# Recognition of YtxJ by a Two-Helix Minibinder: A Case Study

The target is YtxJ, a bacillithiol system redox-active protein from Bacteroidota.

Target sequence: MIQWATLTDPVEVHDLTALSFEQPCLIFKHSTSCSISAIAKYRLESDWDFPAAELKPYLLDLLAHRNLSRMIAEHFDVHHESPQVLLIKGGICTYDTSHLDISVDELHECYESKF

Starting binder sequence: MEELEREARRLFARIKRLMAELRGITAGLGGSPDPSRLSPENRRRYLEAHAQLRAAKAALRIARREILRQ

Computed backbone of the complex, before any changes:
Amino acid sequence: MIQWATLTDPVEVHDLTALSFEQPCLIFKHSTSCSISAIAKYRLESDWDFPAAELKPYLLDLLAHRNLSRMIAEHFDVHHESPQVLLIKGGICTYDTSHLDISVDELHECYESKF
Amino acid sequence: MEELEREARRLFARIKRLMAELRGITAGLGGSPDPSRLSPENRRRYLEAHAQLRAAKAALRIARREILRQ
């Protein structure tokens, strides 16, 4: 069962970056007014089987925090998409995907990969 | 085996370069990069880079899967 940590403040992005040197972190950029984003959120929640100590999931509400979404794209040097998941390991985004490509099975593959 | 890891590293580097290219193409659009607002030339550059990004990501998924099977 997924336990979202919400991102509402820039300091939390810096904190998760630091945590990512100890355990991988996932950022999910969610648009509450978008049906594709609702489907992606449902798939993540329905299929989620990571223990909290293995992969820590963060949720960003894109409509409420557009500035934070921009900061994340700049900070991790990625191209913004909506909805989007970013896998953060060792301070960098090692994997991202968007829209209907978001799946827990692929997250397992990327989580287990040393790359 | 080590060849697969080198290929994955090359693909990851290519993905990062393509992401930087896309951010550069859309930089003038601000925080909501809508490719339909690009000039025809820049929209063409965007579509090509985005297609290359999707292809590189798909190739990296295959490489990662093969590495995990080792």

The structures described here are computed models, and the outcomes are likewise predictions from scored interfaces, not measurements of binding.

## 1. Glycine in place of Arg64

The first design carries one mutation on the binder's second helix, glycine in place of Arg64. It is expected to be a much weaker binder than the starting design, which remains the reference. In the reference, Arg64 hydrogen-bonds to the target's backbone at Thr94 and Phe115 and packs against Cys110 and Ser113. The glycine variant has no reliably modelled position, so its own contacts cannot be read. Glycine has no side chain to replace any of these interactions, which probably accounts for much of the predicted loss.

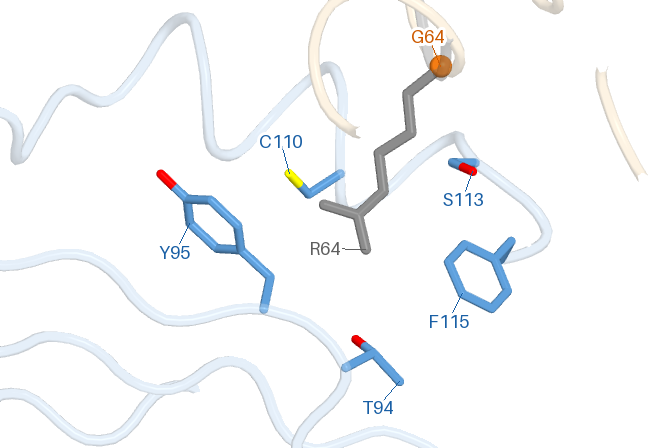
Glycine in place of Arg64, laid onto the earlier pose, with the old side chain gray, the new residue orange and target residues Thr94, Tyr95, Cys110, Ser113 and Phe115 blue. Dashes in these pictures mark polar contacts in a single prediction; a bond that most other predictions lack is treated as absent in the text.

## 2. Tyrosine in place of Phe12

This design places tyrosine in place of Phe12, on the first helix. It is expected to bind about as well as the reference, which therefore stays unchanged. Phe12 packs on the target's Thr94 and Phe115. Tyr12 keeps the contact with Thr94 and gives up Phe115, but hydrogen-bonds to the backbone of Cys93. Nearby, the binder's Lys16 exchanges its hydrogen bond at Cys93 for one at the backbone of Asp77. Tyrosine preserves the aromatic ring and adds a polar group, so the gain and the loss plausibly offset each other.

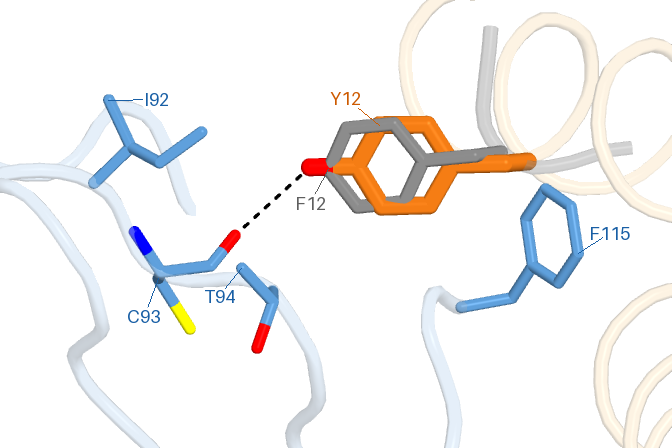
Tyrosine in place of Phe12, near target residues Ile92, Cys93, Thr94 and Phe115.

## 3. Arginine in place of Ala8 and lysine in place of Phe12

Two mutations on the first helix come together here: arginine in place of Ala8 and lysine in place of Phe12. The pair is expected to be a much weaker binder, and the reference is kept. Ala8 packs on the target's Phe115, while Phe12 covers Thr94 and Phe115. Neither new side chain has a dependable modelled placement. Two positive charges replace nonpolar groups beside an aromatic residue, a likely mismatch, although the design cannot show which mutation does more harm.

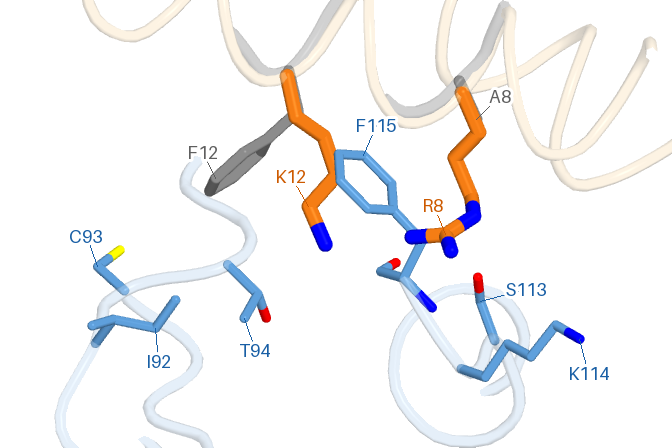
Arginine in place of Ala8 and lysine in place of Phe12, laid onto the earlier pose near target residues Ile92, Cys93, Thr94, Ser113, Lys114 and Phe115.

## 4. Lysine in place of Leu60

Here the second helix receives lysine in place of Leu60. The design is expected to be a much stronger binder than the reference and takes its place. Leu60 only packs on the target's Phe115. Lys60 keeps that contact and adds hydrogen bonds to the backbone of Thr94 and Phe115. The binder's Arg64 also shifts, losing its hydrogen bond at Thr94 and forming salt bridges with Glu106 and Glu109. A long, polar side chain probably suits this spot because it can touch the aromatic ring and still satisfy exposed backbone.

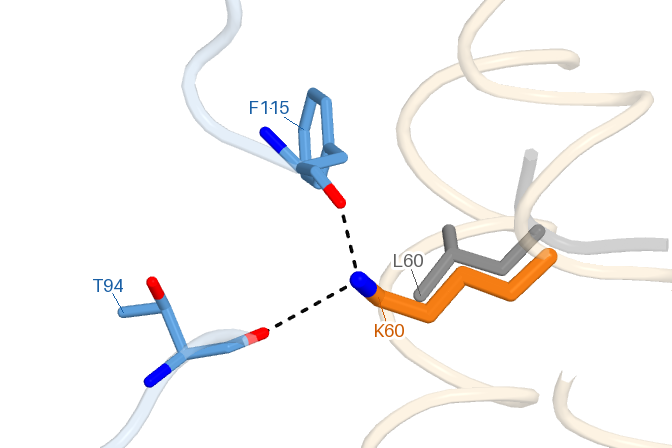
Lysine in place of Leu60, beside target residues Thr94 and Phe115.

## 5. Glutamate in place of Gly31

The mutation is glutamate in place of Gly31, in the loop joining the binder's helices. This design is expected to be a much weaker binder, so the lysine-60 design remains the reference. Gly31 makes only marginal contact with the target's Arg70, and Glu31 has no trustworthy modelled position. On charge alone, a glutamate near an arginine might look attractive, yet the prediction goes the other way. The contacts do not explain why.

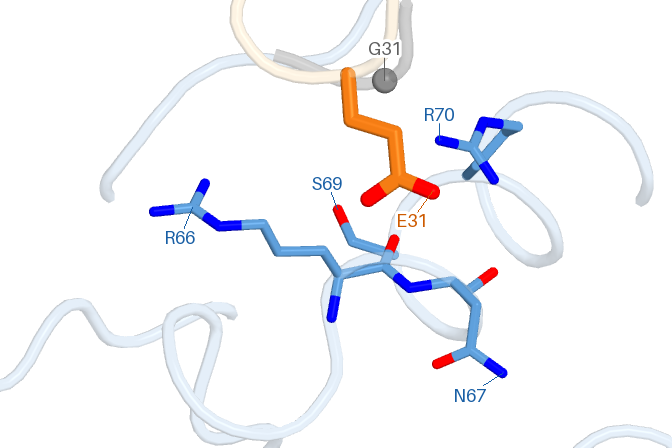
Glutamate in place of Gly31, laid onto the earlier pose near target residues Arg66, Asn67, Ser69 and Arg70.

## 6. Tryptophan in place of Glu5

Near the start of the first helix, this design has tryptophan in place of Glu5. It is expected to bind much more weakly than the reference, which is retained. Glu5 packs on the target's Phe115; Trp5 does so too and reaches Lys114 as well. Elsewhere, however, the binder's Arg9 loses Phe115, Phe12 loses Thr94, and Lys16 loses its hydrogen bond to the backbone of Phe76. The bulk of tryptophan may disturb these neighbors, so that extra contact at one position does not repay the cost.

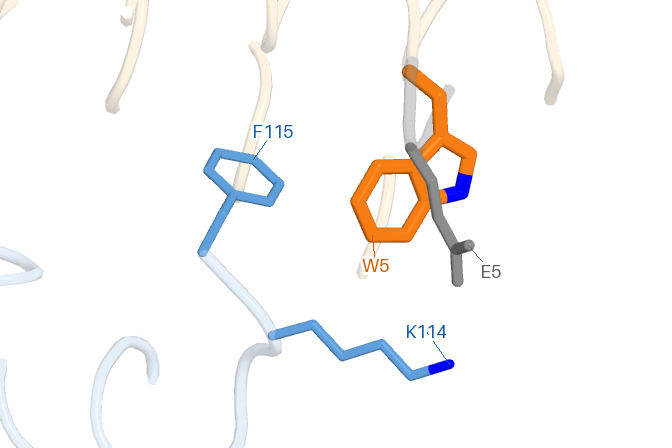
Tryptophan in place of Glu5, facing target residues Lys114 and Phe115.

## 7. Isoleucine in place of Tyr46

On the second helix, isoleucine stands in place of Tyr46. The predicted result is a much weaker binder, and the reference does not change. Tyr46 both packs on the target's His79 and hydrogen-bonds to it. The isoleucine variant lacks a reliable modelled pose, so no replacement contact can be claimed. Isoleucine is neither aromatic nor able to hydrogen-bond through its side chain, and the loss of both features is a reasonable explanation.

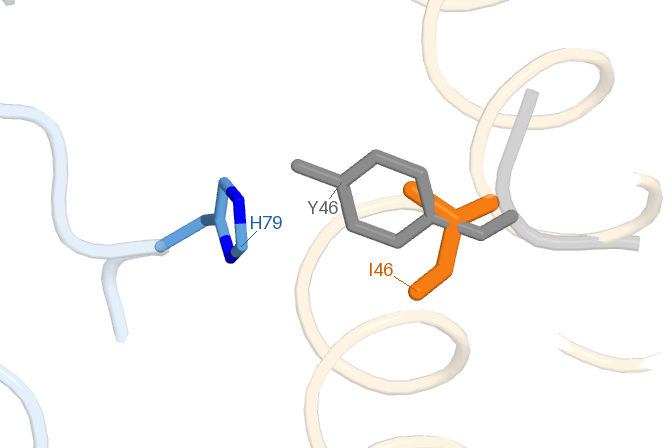
Isoleucine in place of Tyr46, laid onto the earlier pose beside target residue His79.

## 8. Glutamine in place of Met19

This design puts glutamine in place of Met19, midway along the first helix. It is expected to be a stronger binder and becomes the new reference. Met19 packs on the target's Val78 and His79. Gln19 still packs on Val78, and hydrogen-bonds to the backbone of His79 and to Asp96. The binder's Lys60 loses its hydrogen bond at Thr94 but keeps the one at Phe115. The improvement likely reflects glutamine's polar end, which can satisfy polar groups that methionine leaves unanswered.

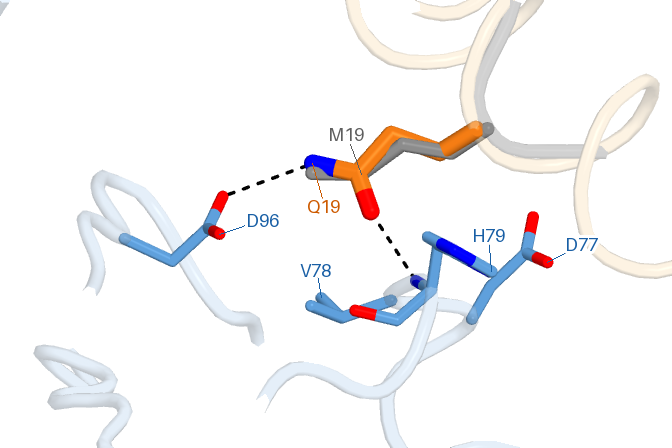
Glutamine in place of Met19, among target residues Asp77, Val78, His79 and Asp96.

## 9. Tryptophan in place of Arg54

The second helix now carries tryptophan in place of Arg54. No clear change in binding is expected, and the glutamine-19 design continues as the reference. Arg54 forms a salt bridge with the target's Asp101. Trp54 gives this up, but hydrogen-bonds to Glu81 and packs on Thr97 and Ser98. One set of contacts replaces another, which may be why the charge at this position appears dispensable.

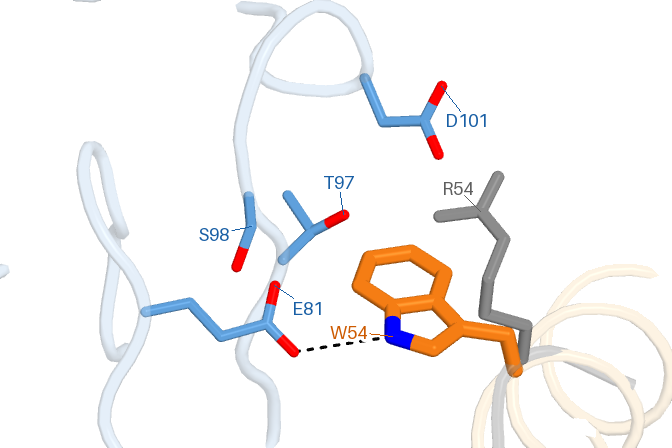
Tryptophan in place of Arg54, near target residues Glu81, Thr97, Ser98 and Asp101.

## 10. Leucine in place of Glu5 and tryptophan in place of Arg9

Two first-helix mutations are combined: leucine in place of Glu5 and tryptophan in place of Arg9. Together they are expected to leave binding about the same, so the reference stands. Both original residues pack on the target's Phe115. Leu5 hardly reaches it, whereas Trp9 retains the contact. The binder's Lys16 moves its hydrogen bond from the backbone of Phe76 to that of Cys93. Keeping a large side chain against Phe115 may compensate for the weaker contact at position 5, but the two effects cannot be separated.

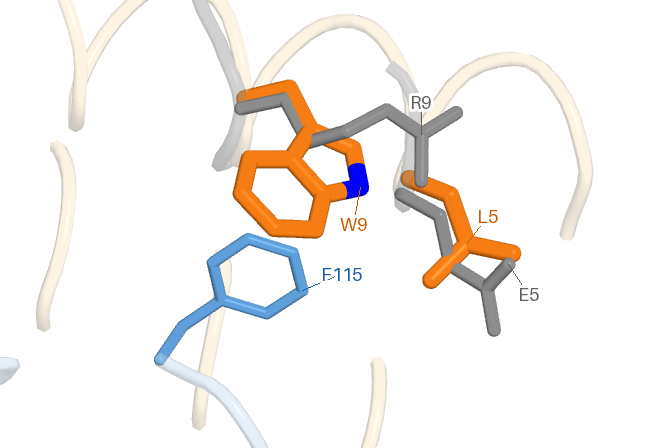
Leucine in place of Glu5 and tryptophan in place of Arg9, near target residue Phe115.

## 11. Aspartate in place of Arg9 and tyrosine in place of Leu22

Again on the first helix, aspartate replaces Arg9 and tyrosine replaces Leu22. The double mutant is expected to be a weaker binder, and the reference is unchanged. Arg9 packs on the target's Phe115, which Asp9 scarcely meets. Tyr22 still packs on His79, as Leu22 does, but the binder's Tyr46 loses both its contacts with His79, and His50 loses its hydrogen bond to Glu81. Tyrosine's larger ring may crowd the surroundings of His79, though the shorter aspartate could equally contribute.

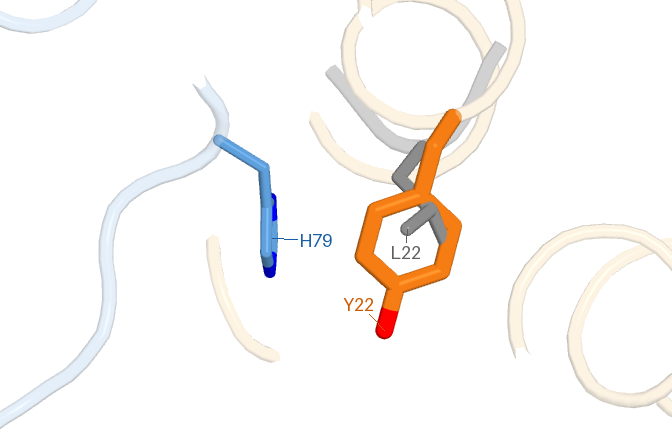
The tyrosine in place of Leu22 from this double mutant, beside target residue His79.

## 12. Arginine in place of Lys57

The mutation is arginine in place of Lys57, on the second helix. The design is expected to be a weaker binder than the reference, which is kept. Lys57 forms a salt bridge with the target's Asp96. Arg57 preserves it, adds another with Glu81 and hydrogen-bonds to the backbone of Asp96. Meanwhile, the binder's Gln19 loses its hydrogen bond to the backbone of His79. On its own contacts arginine looks richer, so they do not account for the predicted decline; the loss at Gln19 is at most a partial clue.

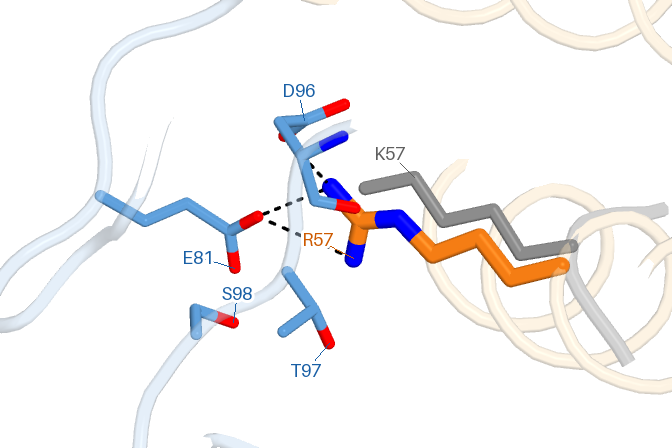
Arginine in place of Lys57, near target residues Glu81, Asp96, Thr97 and Ser98.

## 13. Isoleucine in place of Leu29 and glutamate in place of Ile62

This design joins isoleucine in place of Leu29, in the loop, with glutamate in place of Ile62, on the second helix. It is expected to be a stronger binder and becomes the reference. None of the four side chains, old or new, has a lasting contact with the target. Changes appear elsewhere: the binder's Lys16 gains a hydrogen bond to the backbone of Cys93, Arg23 packs on Ala73 and Thr26 on His79, while Arg61 loses its salt bridge with Glu106. Any benefit must be indirect, and neither mutation can be given the credit.

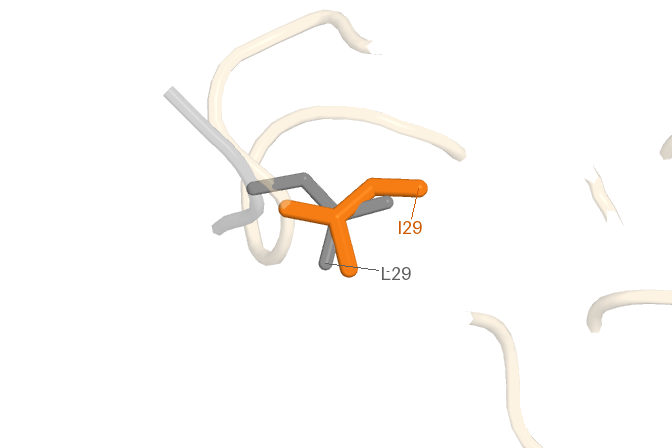
Isoleucine in place of Leu29, with no target residue close enough to be drawn.

## 14. Tryptophan in place of Gln19 and alanine in place of Lys60

Tryptophan in place of Gln19 is paired with alanine in place of Lys60. The pair is expected to be a much weaker binder, leaving the reference as it is. Trp19 packs on the target's Val78, His79 and Asp96 but forms neither of Gln19's hydrogen bonds. Ala60 has no steady contact, so Lys60's hydrogen bond to the backbone of Phe115 disappears as well. The binder's Arg64 also loses its salt bridge with Glu109. Added surface contact probably cannot replace this lost polar pairing, although the share of each mutation is unknown.

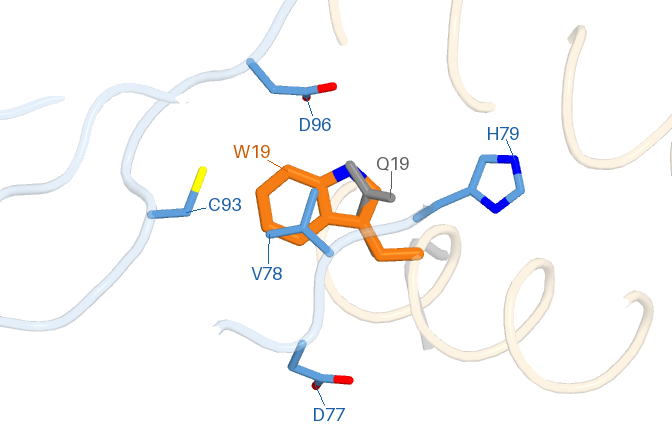
The tryptophan in place of Gln19 from this double mutant, near target residues Asp77, Val78, His79, Cys93 and Asp96.

## 15. Methionine in place of Lys57

Position 57 changes again, now with methionine in place of the lysine. A much weaker binder is expected, and the reference remains. Lys57's salt bridge with the target's Asp96 is gone; Met57 instead packs on Cys93, Thr94 and Tyr95. The binder as a whole adopts a different modelled pose, so these contacts belong to another arrangement. Methionine carries no charge to pair with Asp96, a likely part of the problem.

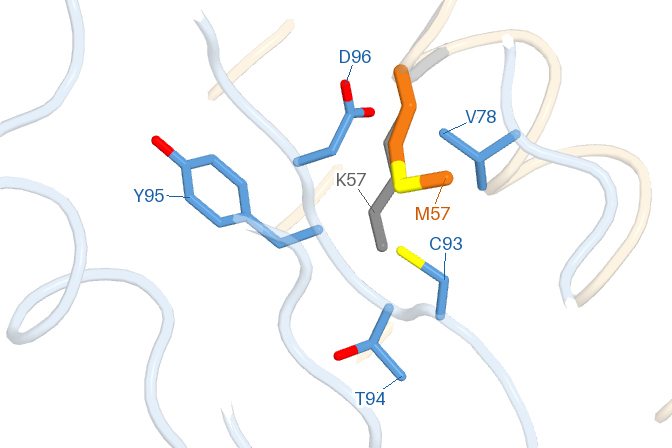
Methionine in place of Lys57, with the old binder laid onto the new pose and target residues Val78, Cys93, Thr94, Tyr95 and Asp96 shown.

## 16. Alanine in place of Arg61

On the second helix, alanine replaces Arg61. Binding is expected to be about the same, so the reference is not replaced. Arg61 packs on the target's Glu106, a contact that Ala61 barely keeps. The binder's Lys16 also loses its hydrogen bond to the backbone of Cys93. Arg64 still forms a salt bridge with Glu106, which may be why the shorter side chain is tolerated.

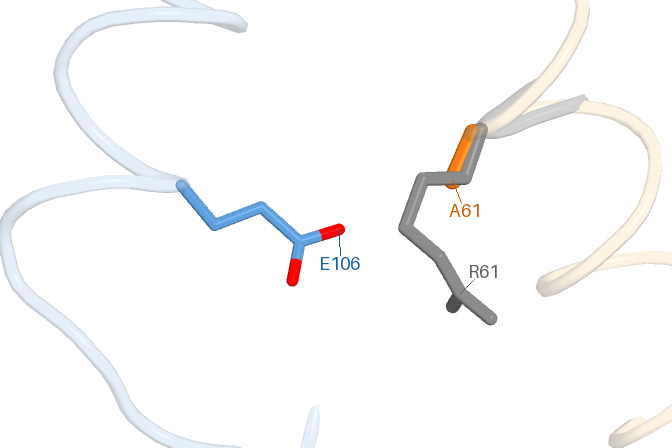
Alanine in place of Arg61, beside target residue Glu106.

## The best design

The best design overall is the one from section 13. It combines lysine at 60, glutamine at 19, isoleucine at 29 and glutamate at 62, and is expected to be a much stronger binder than the starting design.

Final binder sequence: MEELEREARRLFARIKRLQAELRGITAGIGGSPDPSRLSPENRRRYLEAHAQLRAAKAAKREARREILRQ

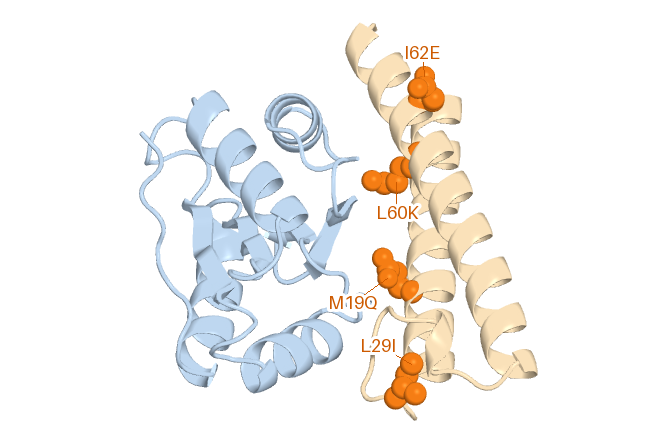
The whole final complex, with the target pale blue, the binder pale orange and the side chains that differ from the start shown as orange spheres.

## What this target wants from a binder

The predictions favor a binder that meets the target's exposed backbone and acidic residues with well-placed polar side chains, while keeping nonpolar or aromatic contact around Phe115 and Thr94.

On the second helix, position 64 calls for arginine: in the final model it reaches Glu106, Glu109 and the backbone of Phe115, and glycine there is predicted to be very costly. Position 60 favors lysine over leucine; alanine fares badly there, though only in company with a change at 19. Position 57 favors lysine specifically. Methionine loses the charge opposite Asp96, and even arginine, which keeps it, is predicted to be weaker. Position 46 wants tyrosine for His79, with isoleucine a poor substitute. Positions 54 and 61 look more permissive, since tryptophan and alanine, respectively, change little.

On the first helix, position 19 favors glutamine, which serves His79 and Asp96 better than methionine does; tryptophan is doubtful, having been tried only alongside the loss of Lys60. Position 12 accepts phenylalanine or tyrosine. Lysine there, combined with arginine at 8, is best avoided. At position 5, tryptophan is unfavorable, while leucine is tolerated together with tryptophan at 9. Aspartate at 9 and tyrosine at 22 are a poor combination, with the blame unassigned.

In the loop, glycine at 31 is worth keeping even though its contact is slight. The paired changes at 29 and 62 show that residues away from the target can matter too, for reasons the contacts leave open. More broadly, added contact is not a reliable guide: tryptophan at 5 and arginine at 57 both gain contacts of their own, yet both are predicted to weaken binding.